How can a binder grip a surface where oily side chains sit among charged ones? Covering the oily groups is usually rewarding, but burying a charge without a partner is costly. The sulfur carrier protein ThiS from Bacillales poses this problem where its strands meet a helix, and the binder here is a nanobody. Nothing has been tested at the bench, so all structures and binding outcomes are computed.

Target sequence: MNLIINSDEVLVDDAVSTVADLLSYFELDQKVAIVELNRVILEKSKHADARLANGDVVEIVHFVGGG

Starting nanobody: EVQLLESGGGLVQAGDSLRLSCAASGRTVITIYVGWFRQAPGKEREFVAAIMRILGITYYADSVKGRFTISRDNAKNTVYLQMNSLKPEDTAIYYCAAGPGPERRDPPNPNYYDYWGQGTQVTVSS

The two are predicted to dock like this:
């Protein structure tokens, strides 16, 4: 699956199907402040149900803990 | 394919700083991590630092924490290694490497990096 994440194109495993899967794929489950999918901000409760498609645009804001 | 070109190596004295650059070109969308490894004569290749290409998450070997900083300029497809407070033990050839997707999530493991630069020599004299 081809995604645009934080303005950069990336190829992710096709096993990634939801926003929650994407965050787990990048090991961000506890570090994410904001996720925006196709210009819509998603509440954390929606991450598991928000499905990704090829060409989707995702903006991720994450905390860099202490570093 | 991805091509990596290191630069910035040289001869310095203990306590000095150096900044290494790794310029990436080609099909960079297939890589998630960019890492630095080093190899001194007669030693095994050693992990130094890594950064996640699109999210900027960083990883450091214990031996360099607090002295080295890895960073990325997305607009230039370039990763930097700022090396401060250099010691003779830091003397090595430094290799830039780029790796595949995160199901292979062990940034210190050189086997998870598919593309390698030719290396740049860093020599720290006492």
């Amino acid at each position: 699956m081809n995604l645009i994440i934080n303005s950069d194109e990336v190829l992710v495993d096709d096993a990634v199907s939801t926003v929650a899967d994407l965050l787990s794929y990048f090991e961000l489950d506890q570090k994410v402040a904001i996720v925006e999918l196709n210009r819509v901000i998603l509440e954390k409760s929606k991450h598991a149900d928000a499905r990704l498609a090829n060409g989707d645009v995702v903006e991720i804001v994450h905390f860099v803990g202490g570093g | 394919e991805v091509q990596l070109l290191e630069s910035g190596g040289g001869l310095v004295q203990a306590g000095d700083s150096l900044r290494l650059s790794c310029a990436a070109s080609g099909r960079t969308v297939i890589t998630i991590y960019v890492g630095w490894f080093r190899q001194a004569p007669g030693k095994e290749r050693e992990f130094v630092a890594a950064i996640m290409r699109i999210l900027g998450i960083t990883y450091y070997a214990d031996s360099v924490k607090g002295r080295f900083t890895i960073s990325r300029d997305n607009a230039k497809n370039t990763v930097y290694l700022q090396m401060n407070s250099l010691k003779p033990e830091d003397t090595a050839i430094y290799y830039c490497a780029a790796g595949p997707g995160p199901e292979r999530r062990d940034p210190p493991n050189p086997n998870y990096y598919d593309y390698w630069g030719q290396g740049t020599q860093v020599t720290v004299s006492s």

Residues are numbered sequentially along each chain, not by an antibody scheme. Substitutions are always in the binder, and each variant is compared with the baseline, the best design so far.

## Amides in CDR2

What does Leu55Asn + Tyr59Gln do? The variant is predicted to bind more weakly, and it has no reliable pose. Binder Leu55 rests against the target's Phe26, Leu28 and His62, with a backbone hydrogen bond to His62, whereas Tyr59 only grazes target Glu27. A polar asparagine on that largely oily patch is the likelier cause.

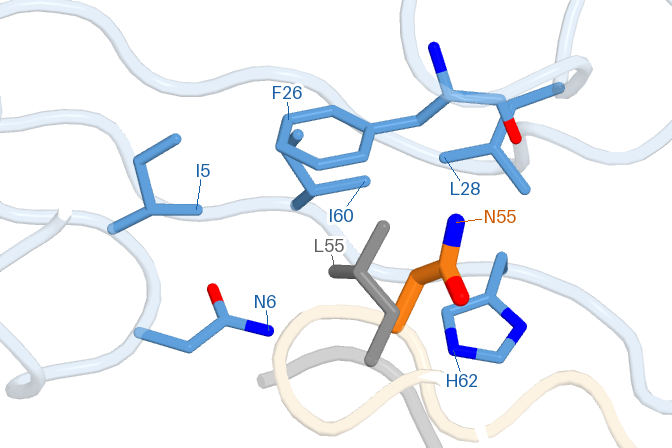
Leu55Asn overlaid on the baseline pose near target Phe26, Leu28 and His62, with the old side chain gray, the new one orange and target residues blue. Throughout, dashed lines are the polar contacts of just the one model drawn; the text goes by what most predictions agree on, which may be fewer bonds.

## Aspartate at 54

How does Val29Ile + Met52Ile + Ile54Asp fare? It is computed to be unfavorable, with no dependable placement. In the baseline, binder Val29 meets target Glu9, Met52 covers target Phe26, and Ile54 nestles among target Ile5, Asp8, Val10 and Phe26. Aspartate would put a negative charge among oily groups and beside another acid, a plausible explanation.

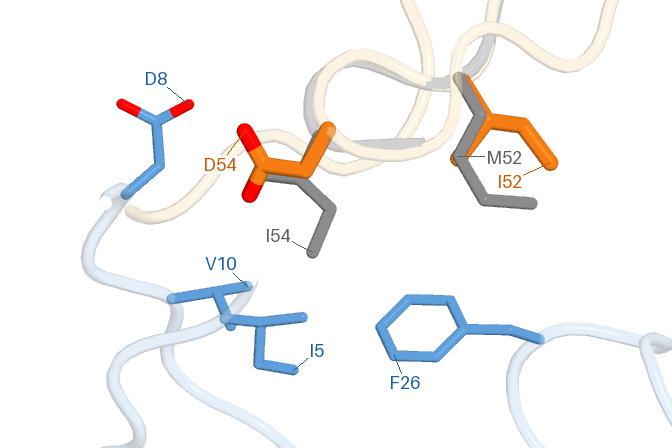
Ile54Asp and Met52Ile overlaid on the baseline pose, with target Ile5, Asp8, Val10 and Phe26.

## An isomer and shorter polar residues

What follows from Ile54Leu + Glu103Asp + Arg105Ser? Predicted binding is weaker, and the pose becomes uncertain. Serine cannot reproduce the salt bridge from binder Arg105 to target Glu27, while aspartate keeps the negative charge that Glu103 holds near target Asp13. Leucine also branches differently from isoleucine, so shape may contribute.

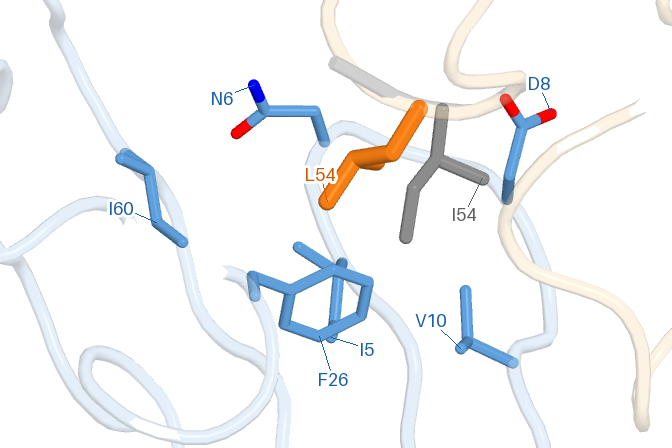
Ile54Leu beside target Ile5, Asp8, Val10 and Phe26.

## Valine and lysine

What about Ile54Val + Arg105Lys? This variant is predicted to bind more tightly and becomes the baseline. Valine gives up target Ile5 but still meets Asp8, Val10 and Phe26. Lysine lacks arginine's salt bridge to target Glu27, yet hydrogen-bonds to the backbone of Ser24 as well as Tyr25. Binder Ile57 now touches target His62, and framework Asn74 leans on target Asp8. The loops may seat better, though neither substitution can take sole credit.

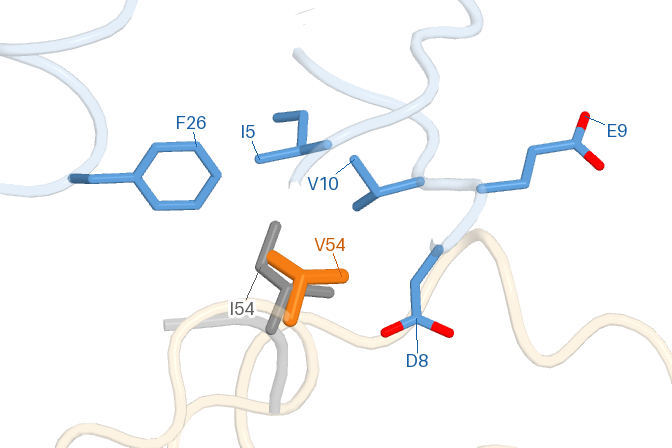
Ile54Val with target Ile5, Asp8, Val10 and Phe26.

## Aliphatic residues at 27 and 55

Where does Arg27Leu + Leu55Ile lead? The pair is computed to be strongly unfavorable, leaving no trustworthy pose. Binder Arg27 only brushes target Leu11, while Leu55 lies on target Phe26 and Leu28. Isoleucine is just as oily but branches next to the backbone, which might disturb that fit or the backbone hydrogen bond to target His62.

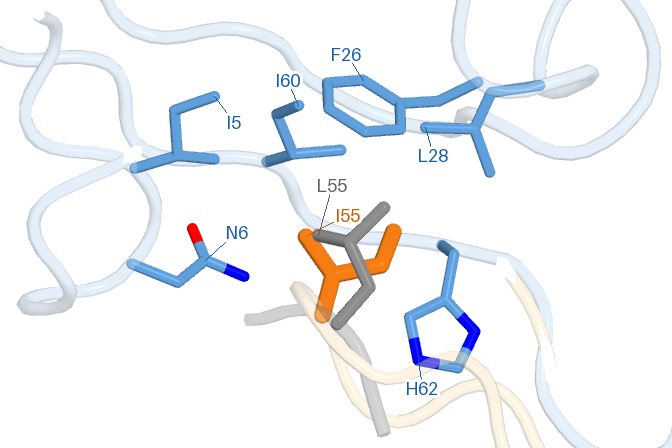
Leu55Ile near target Phe26, Leu28 and His62.

## A ring at 55

How does Leu55Phe + Pro102Arg compare? Predicted binding is about the same, so the baseline stays. The ring keeps target Phe26 and Leu28 and extends to Ile5, Ile60 and the His62 residue, though the backbone hydrogen bond disappears. Arginine scarcely reaches target Tyr25, where proline touches both Tyr25 and Asp13, and binder Val54 loses target Asp8 and Phe26. Gains and losses may cancel.

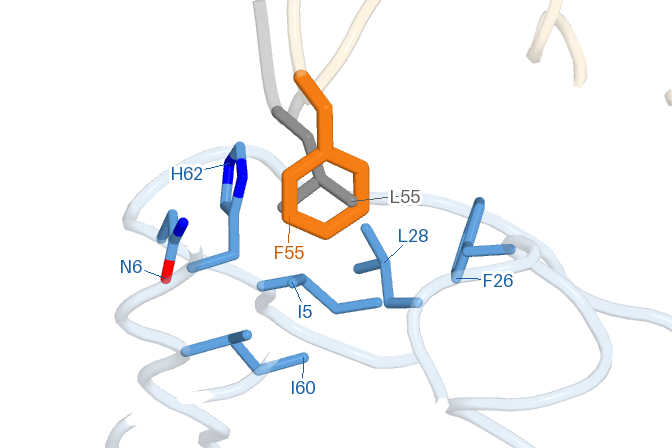
Leu55Phe among target Ile5, Phe26, Leu28, Ile60 and His62.

## CDR1 and CDR3 together

What comes of Thr31Ile + Arg104Lys + Pro107Leu? The set is computed to be favorable and is carried forward. Binder position 31 skims target Val10 before and after, and neither 104 nor 107 makes a lasting contact. Binder Lys105 trades its contact with target Tyr25 for a salt bridge to Glu27. The effect seems indirect, and the contacts do not settle its source.

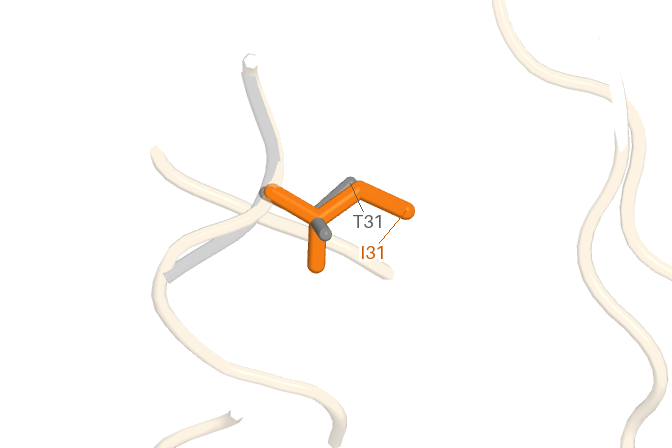
Thr31Ile, with no target residue close enough to draw.

## Across CDR2

What happens with Met52Gly + Val54Glu + Ile57Phe? Much weaker binding is predicted, with no settled pose. Glycine removes the side chain covering target Phe26, and phenylalanine adds bulk where binder Ile57 meets target His62. Glutamate brings an acid toward target Asp8 and Val10, probably repeating the difficulty of aspartate at 54.

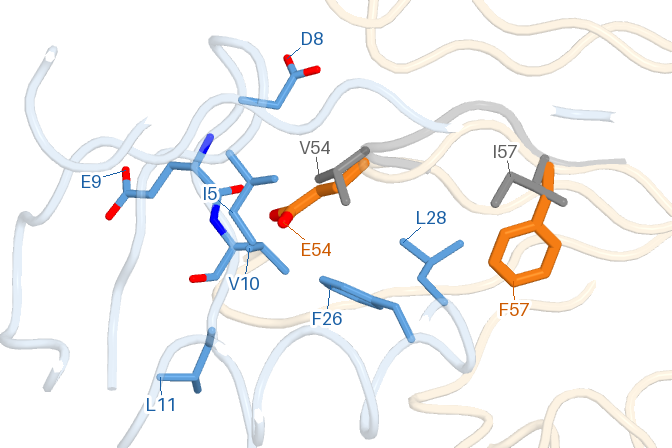
Val54Glu and Ile57Phe overlaid on the baseline pose, with target Asp8, Val10, Phe26 and Leu28.

## Moving an arginine

How does Arg53Asn + Ile57Val + Lys105Arg turn out? It is computed to be highly unfavorable, and its placement is unclear. Binder Arg53 hydrogen-bonds to the backbone of target Glu9, which asparagine may be too short to reach. Valine offers target His62 less surface. Arginine at 105 can pair with target Glu27, as in the starting design, making it a less obvious suspect.

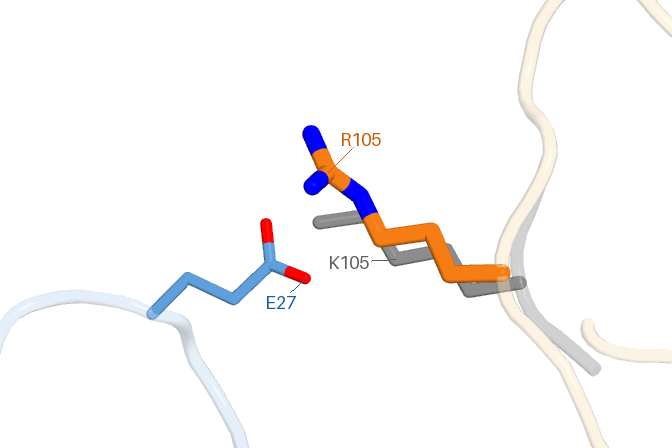
Lys105Arg overlaid on the baseline pose beside target Glu27.

## Proline, arginine and glutamine

What is the effect of Arg53Pro + Leu55Arg + Lys105Gln? The variant is predicted to bind far more weakly and lacks a credible pose. Proline cannot donate a hydrogen bond to target Glu9, arginine brings charge to target Phe26 and Leu28, and glutamine cannot form a salt bridge with target Glu27. Any of these could matter.

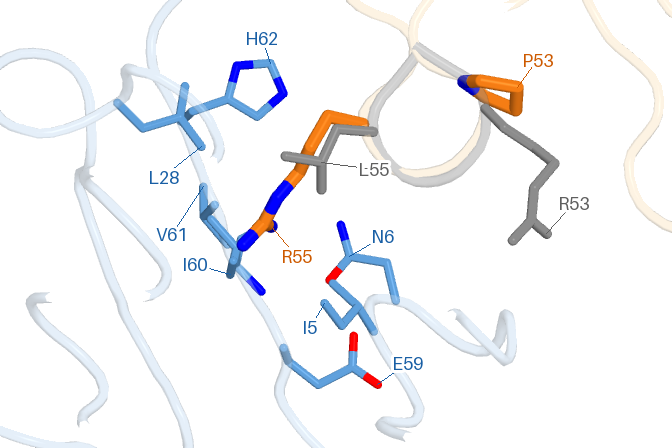
Leu55Arg and Arg53Pro overlaid on the baseline pose, with target Ile5, Leu28, Ile60 and His62.

## Glutamate at 55

What does Val29Ala + Leu55Glu + Ile57Pro bring? The combination is computed to be very unfavorable, with no well-defined pose. A negative charge seems as poorly suited to target Phe26 and Leu28 as a positive one. Alanine also offers less surface to target Glu9, and proline may bend CDR2 where it meets target His62.

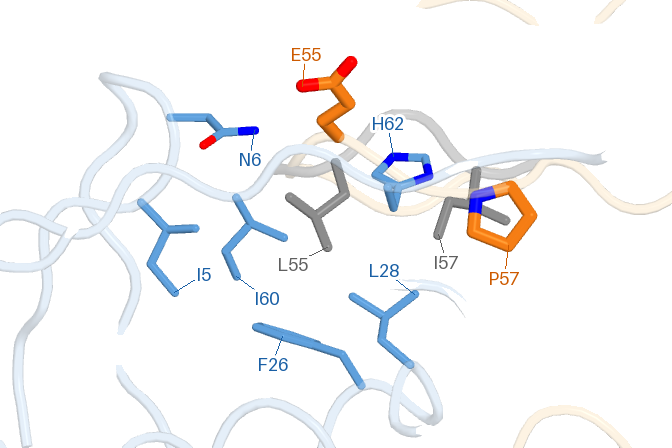
Leu55Glu and Ile57Pro overlaid on the baseline pose, with target Phe26, Leu28 and His62.

## Larger side chains

How does the binder take Ile30Arg + Ile32Tyr + Leu55Arg? Its predicted binding is far weaker, and no pose stands out. Binder Ile30 touches target Leu11, Ile32 touches Phe26, and Leu55 covers Phe26 and Leu28. Larger, more polar residues probably spoil these oily pairings.

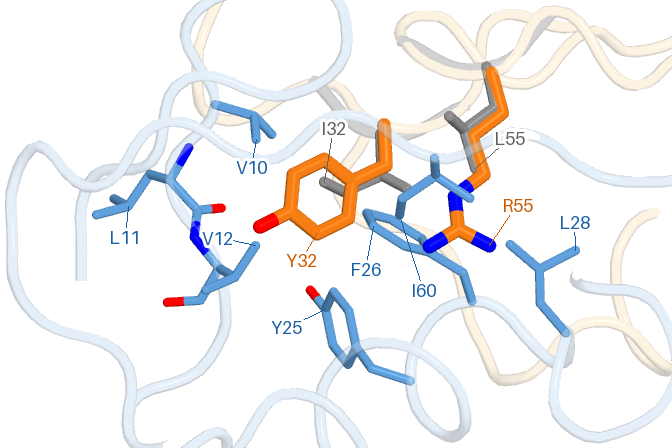
Leu55Arg and Ile32Tyr overlaid on the baseline pose, with target Leu11, Tyr25, Phe26 and Leu28.

## Proline and glycine

And Ile30Pro + Ile31Val + Arg53Gly? This set is computed to be markedly unfavorable, with a doubtful placement. Glycine removes the side chain that bonds to target Glu9. Proline replaces the isoleucine on target Leu11 and could distort the adjacent backbone hydrogen bond between binder Val29 and that leucine. Position 31, only lightly touching target Val10, seems less important.

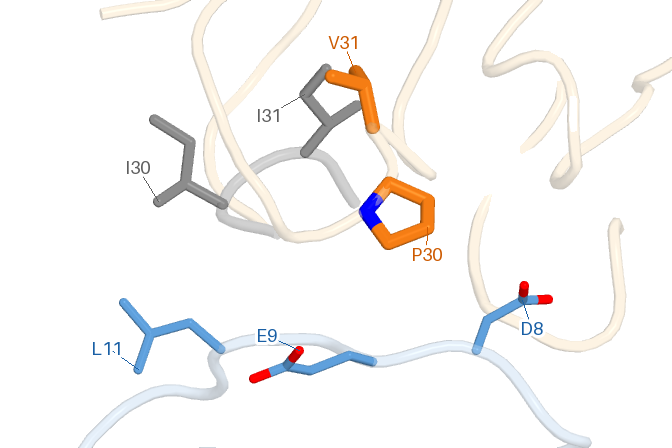
Ile30Pro and Ile31Val overlaid on the baseline pose, with target Asp8, Glu9 and Leu11.

## Added hydrophobic bulk

What results from Val29Ile + Ile31Trp + Val54Leu? Binding is predicted to be much weaker, without a convincing pose. All these residues grow, at sites facing target Glu9, Val10 and Asp8, so crowding is plausible. Isoleucine at 29 and leucine at 54 have each appeared in an earlier unfavorable variant, but never alone.

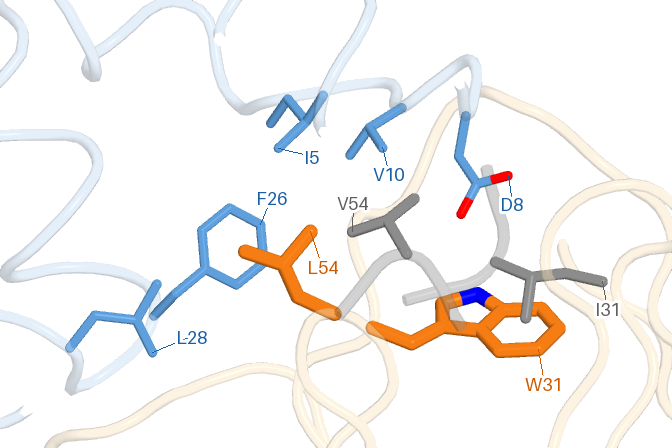
Val54Leu and Ile31Trp near target Asp8, Val10 and Phe26.

## Charge in CDR3

How does Pro100Leu + Gly101Arg + Glu103Arg perform? It is predicted to bind much more tightly and becomes the baseline. None of the old residues holds a lasting contact, and of the new ones only Arg103 grazes target Glu27. Their neighbors shift, however. Binder Pro102 gains target Phe26, and Lys104 forms a backbone hydrogen bond to Glu27 despite approaching the like-charged target Lys31. Binder Lys105 loses its salt bridge. A reshaped loop, or more positive charge facing an acidic target, could explain the gain.

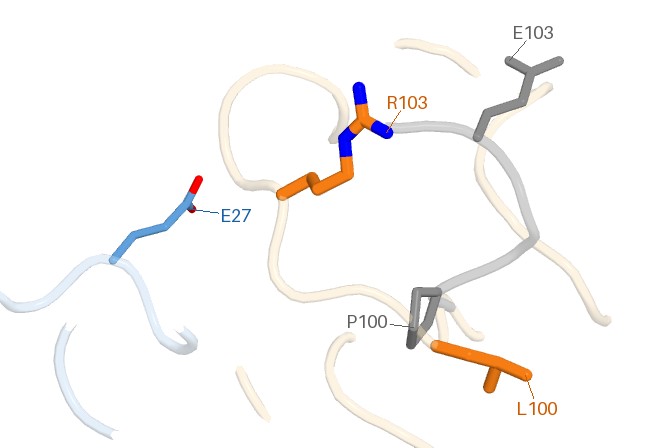
Glu103Arg and Pro100Leu near target Glu27, with the previous binder overlaid on the new pose.

## Serine, alanine and arginine

What changes with Val29Ser + Leu55Ala + Lys104Arg? The variant is computed to be strongly unfavorable. Serine preserves valine's contacts, and arginine keeps lysine's while adding a hydrogen bond to the backbone of target Glu27. Alanine retains the backbone bond to target His62 but loses Leu28. Binder Asn74 releases target Asp8, as Arg72 forms a salt bridge with it and Val54 bonds to target Asn6. The new polar links apparently cannot offset the lost contacts.

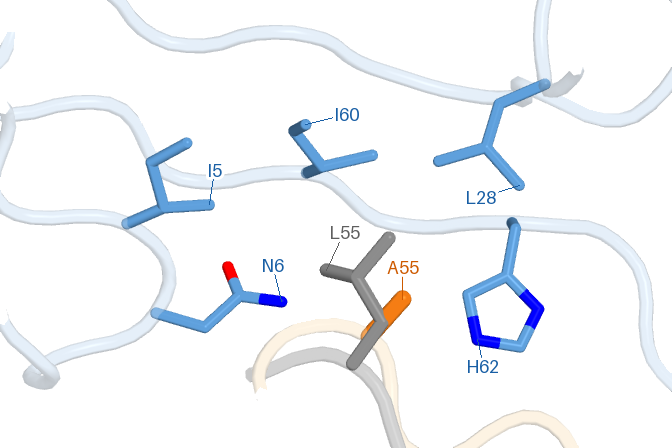
Leu55Ala near target Leu28, Ile60 and His62.

## Later positions in CDR3

What about Lys105Glu + Tyr112Phe + Asp114Ala? Predicted binding is essentially unchanged, and the baseline stands. None of these positions keeps a regular hold on the target, before or after. Even charge reversal at 105 is tolerated here, consistent with its salt bridge already being gone.

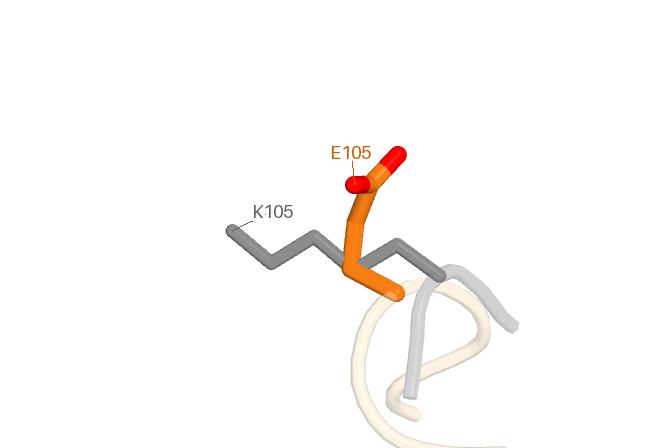
Lys105Glu, with no target residue close enough to draw.

## What the target wants

The best design combines Thr31Ile + Ile54Val + Pro100Leu + Gly101Arg + Glu103Arg + Arg104Lys + Arg105Lys + Pro107Leu. It is predicted to bind far more tightly than the start, although its modelled interface is only moderately certain.

Its sequence: EVQLLESGGGLVQAGDSLRLSCAASGRTVIIIYVGWFRQAPGKEREFVAAIMRVLGITYYADSVKGRFTISRDNAKNTVYLQMNSLKPEDTAIYYCAAGLRPRKKDLPNPNYYDYWGQGTQVTVSS

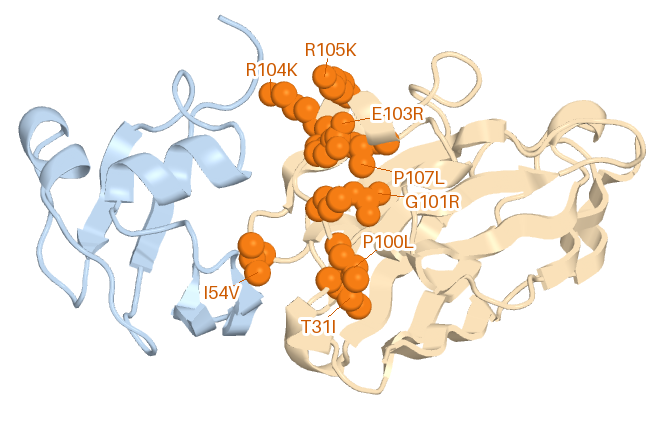
The final complex, with the target pale blue, the binder pale orange and side chains that differ from the start as orange spheres.

The predictions favor an oily center, with binder Ile32, Met52, Val54 and Pro102 around target Phe26, and Ile30 on target Leu11. Position 54 suits a compact, beta-branched side chain. Position 55 suits leucine against target Leu28, or possibly phenylalanine, with Ile57 alongside on target His62.

Around this center, the favored design keeps hydrogen bonds from binder Val29 to target Leu11, Arg53 to Glu9, Leu55 to His62, Asn74 to Asp8 and Lys104 to Glu27. A more positive stretch at binder 101 to 104 accompanies the largest predicted gain, while a salt bridge from 105 appears dispensable.

The predictions argue against charge at 54 or 55, a small, polar or beta-branched residue at 55, loss of Arg53, and added bulk or proline in the contacting part of CDR1. Because every variant combines substitutions, each of these preferences remains an inference.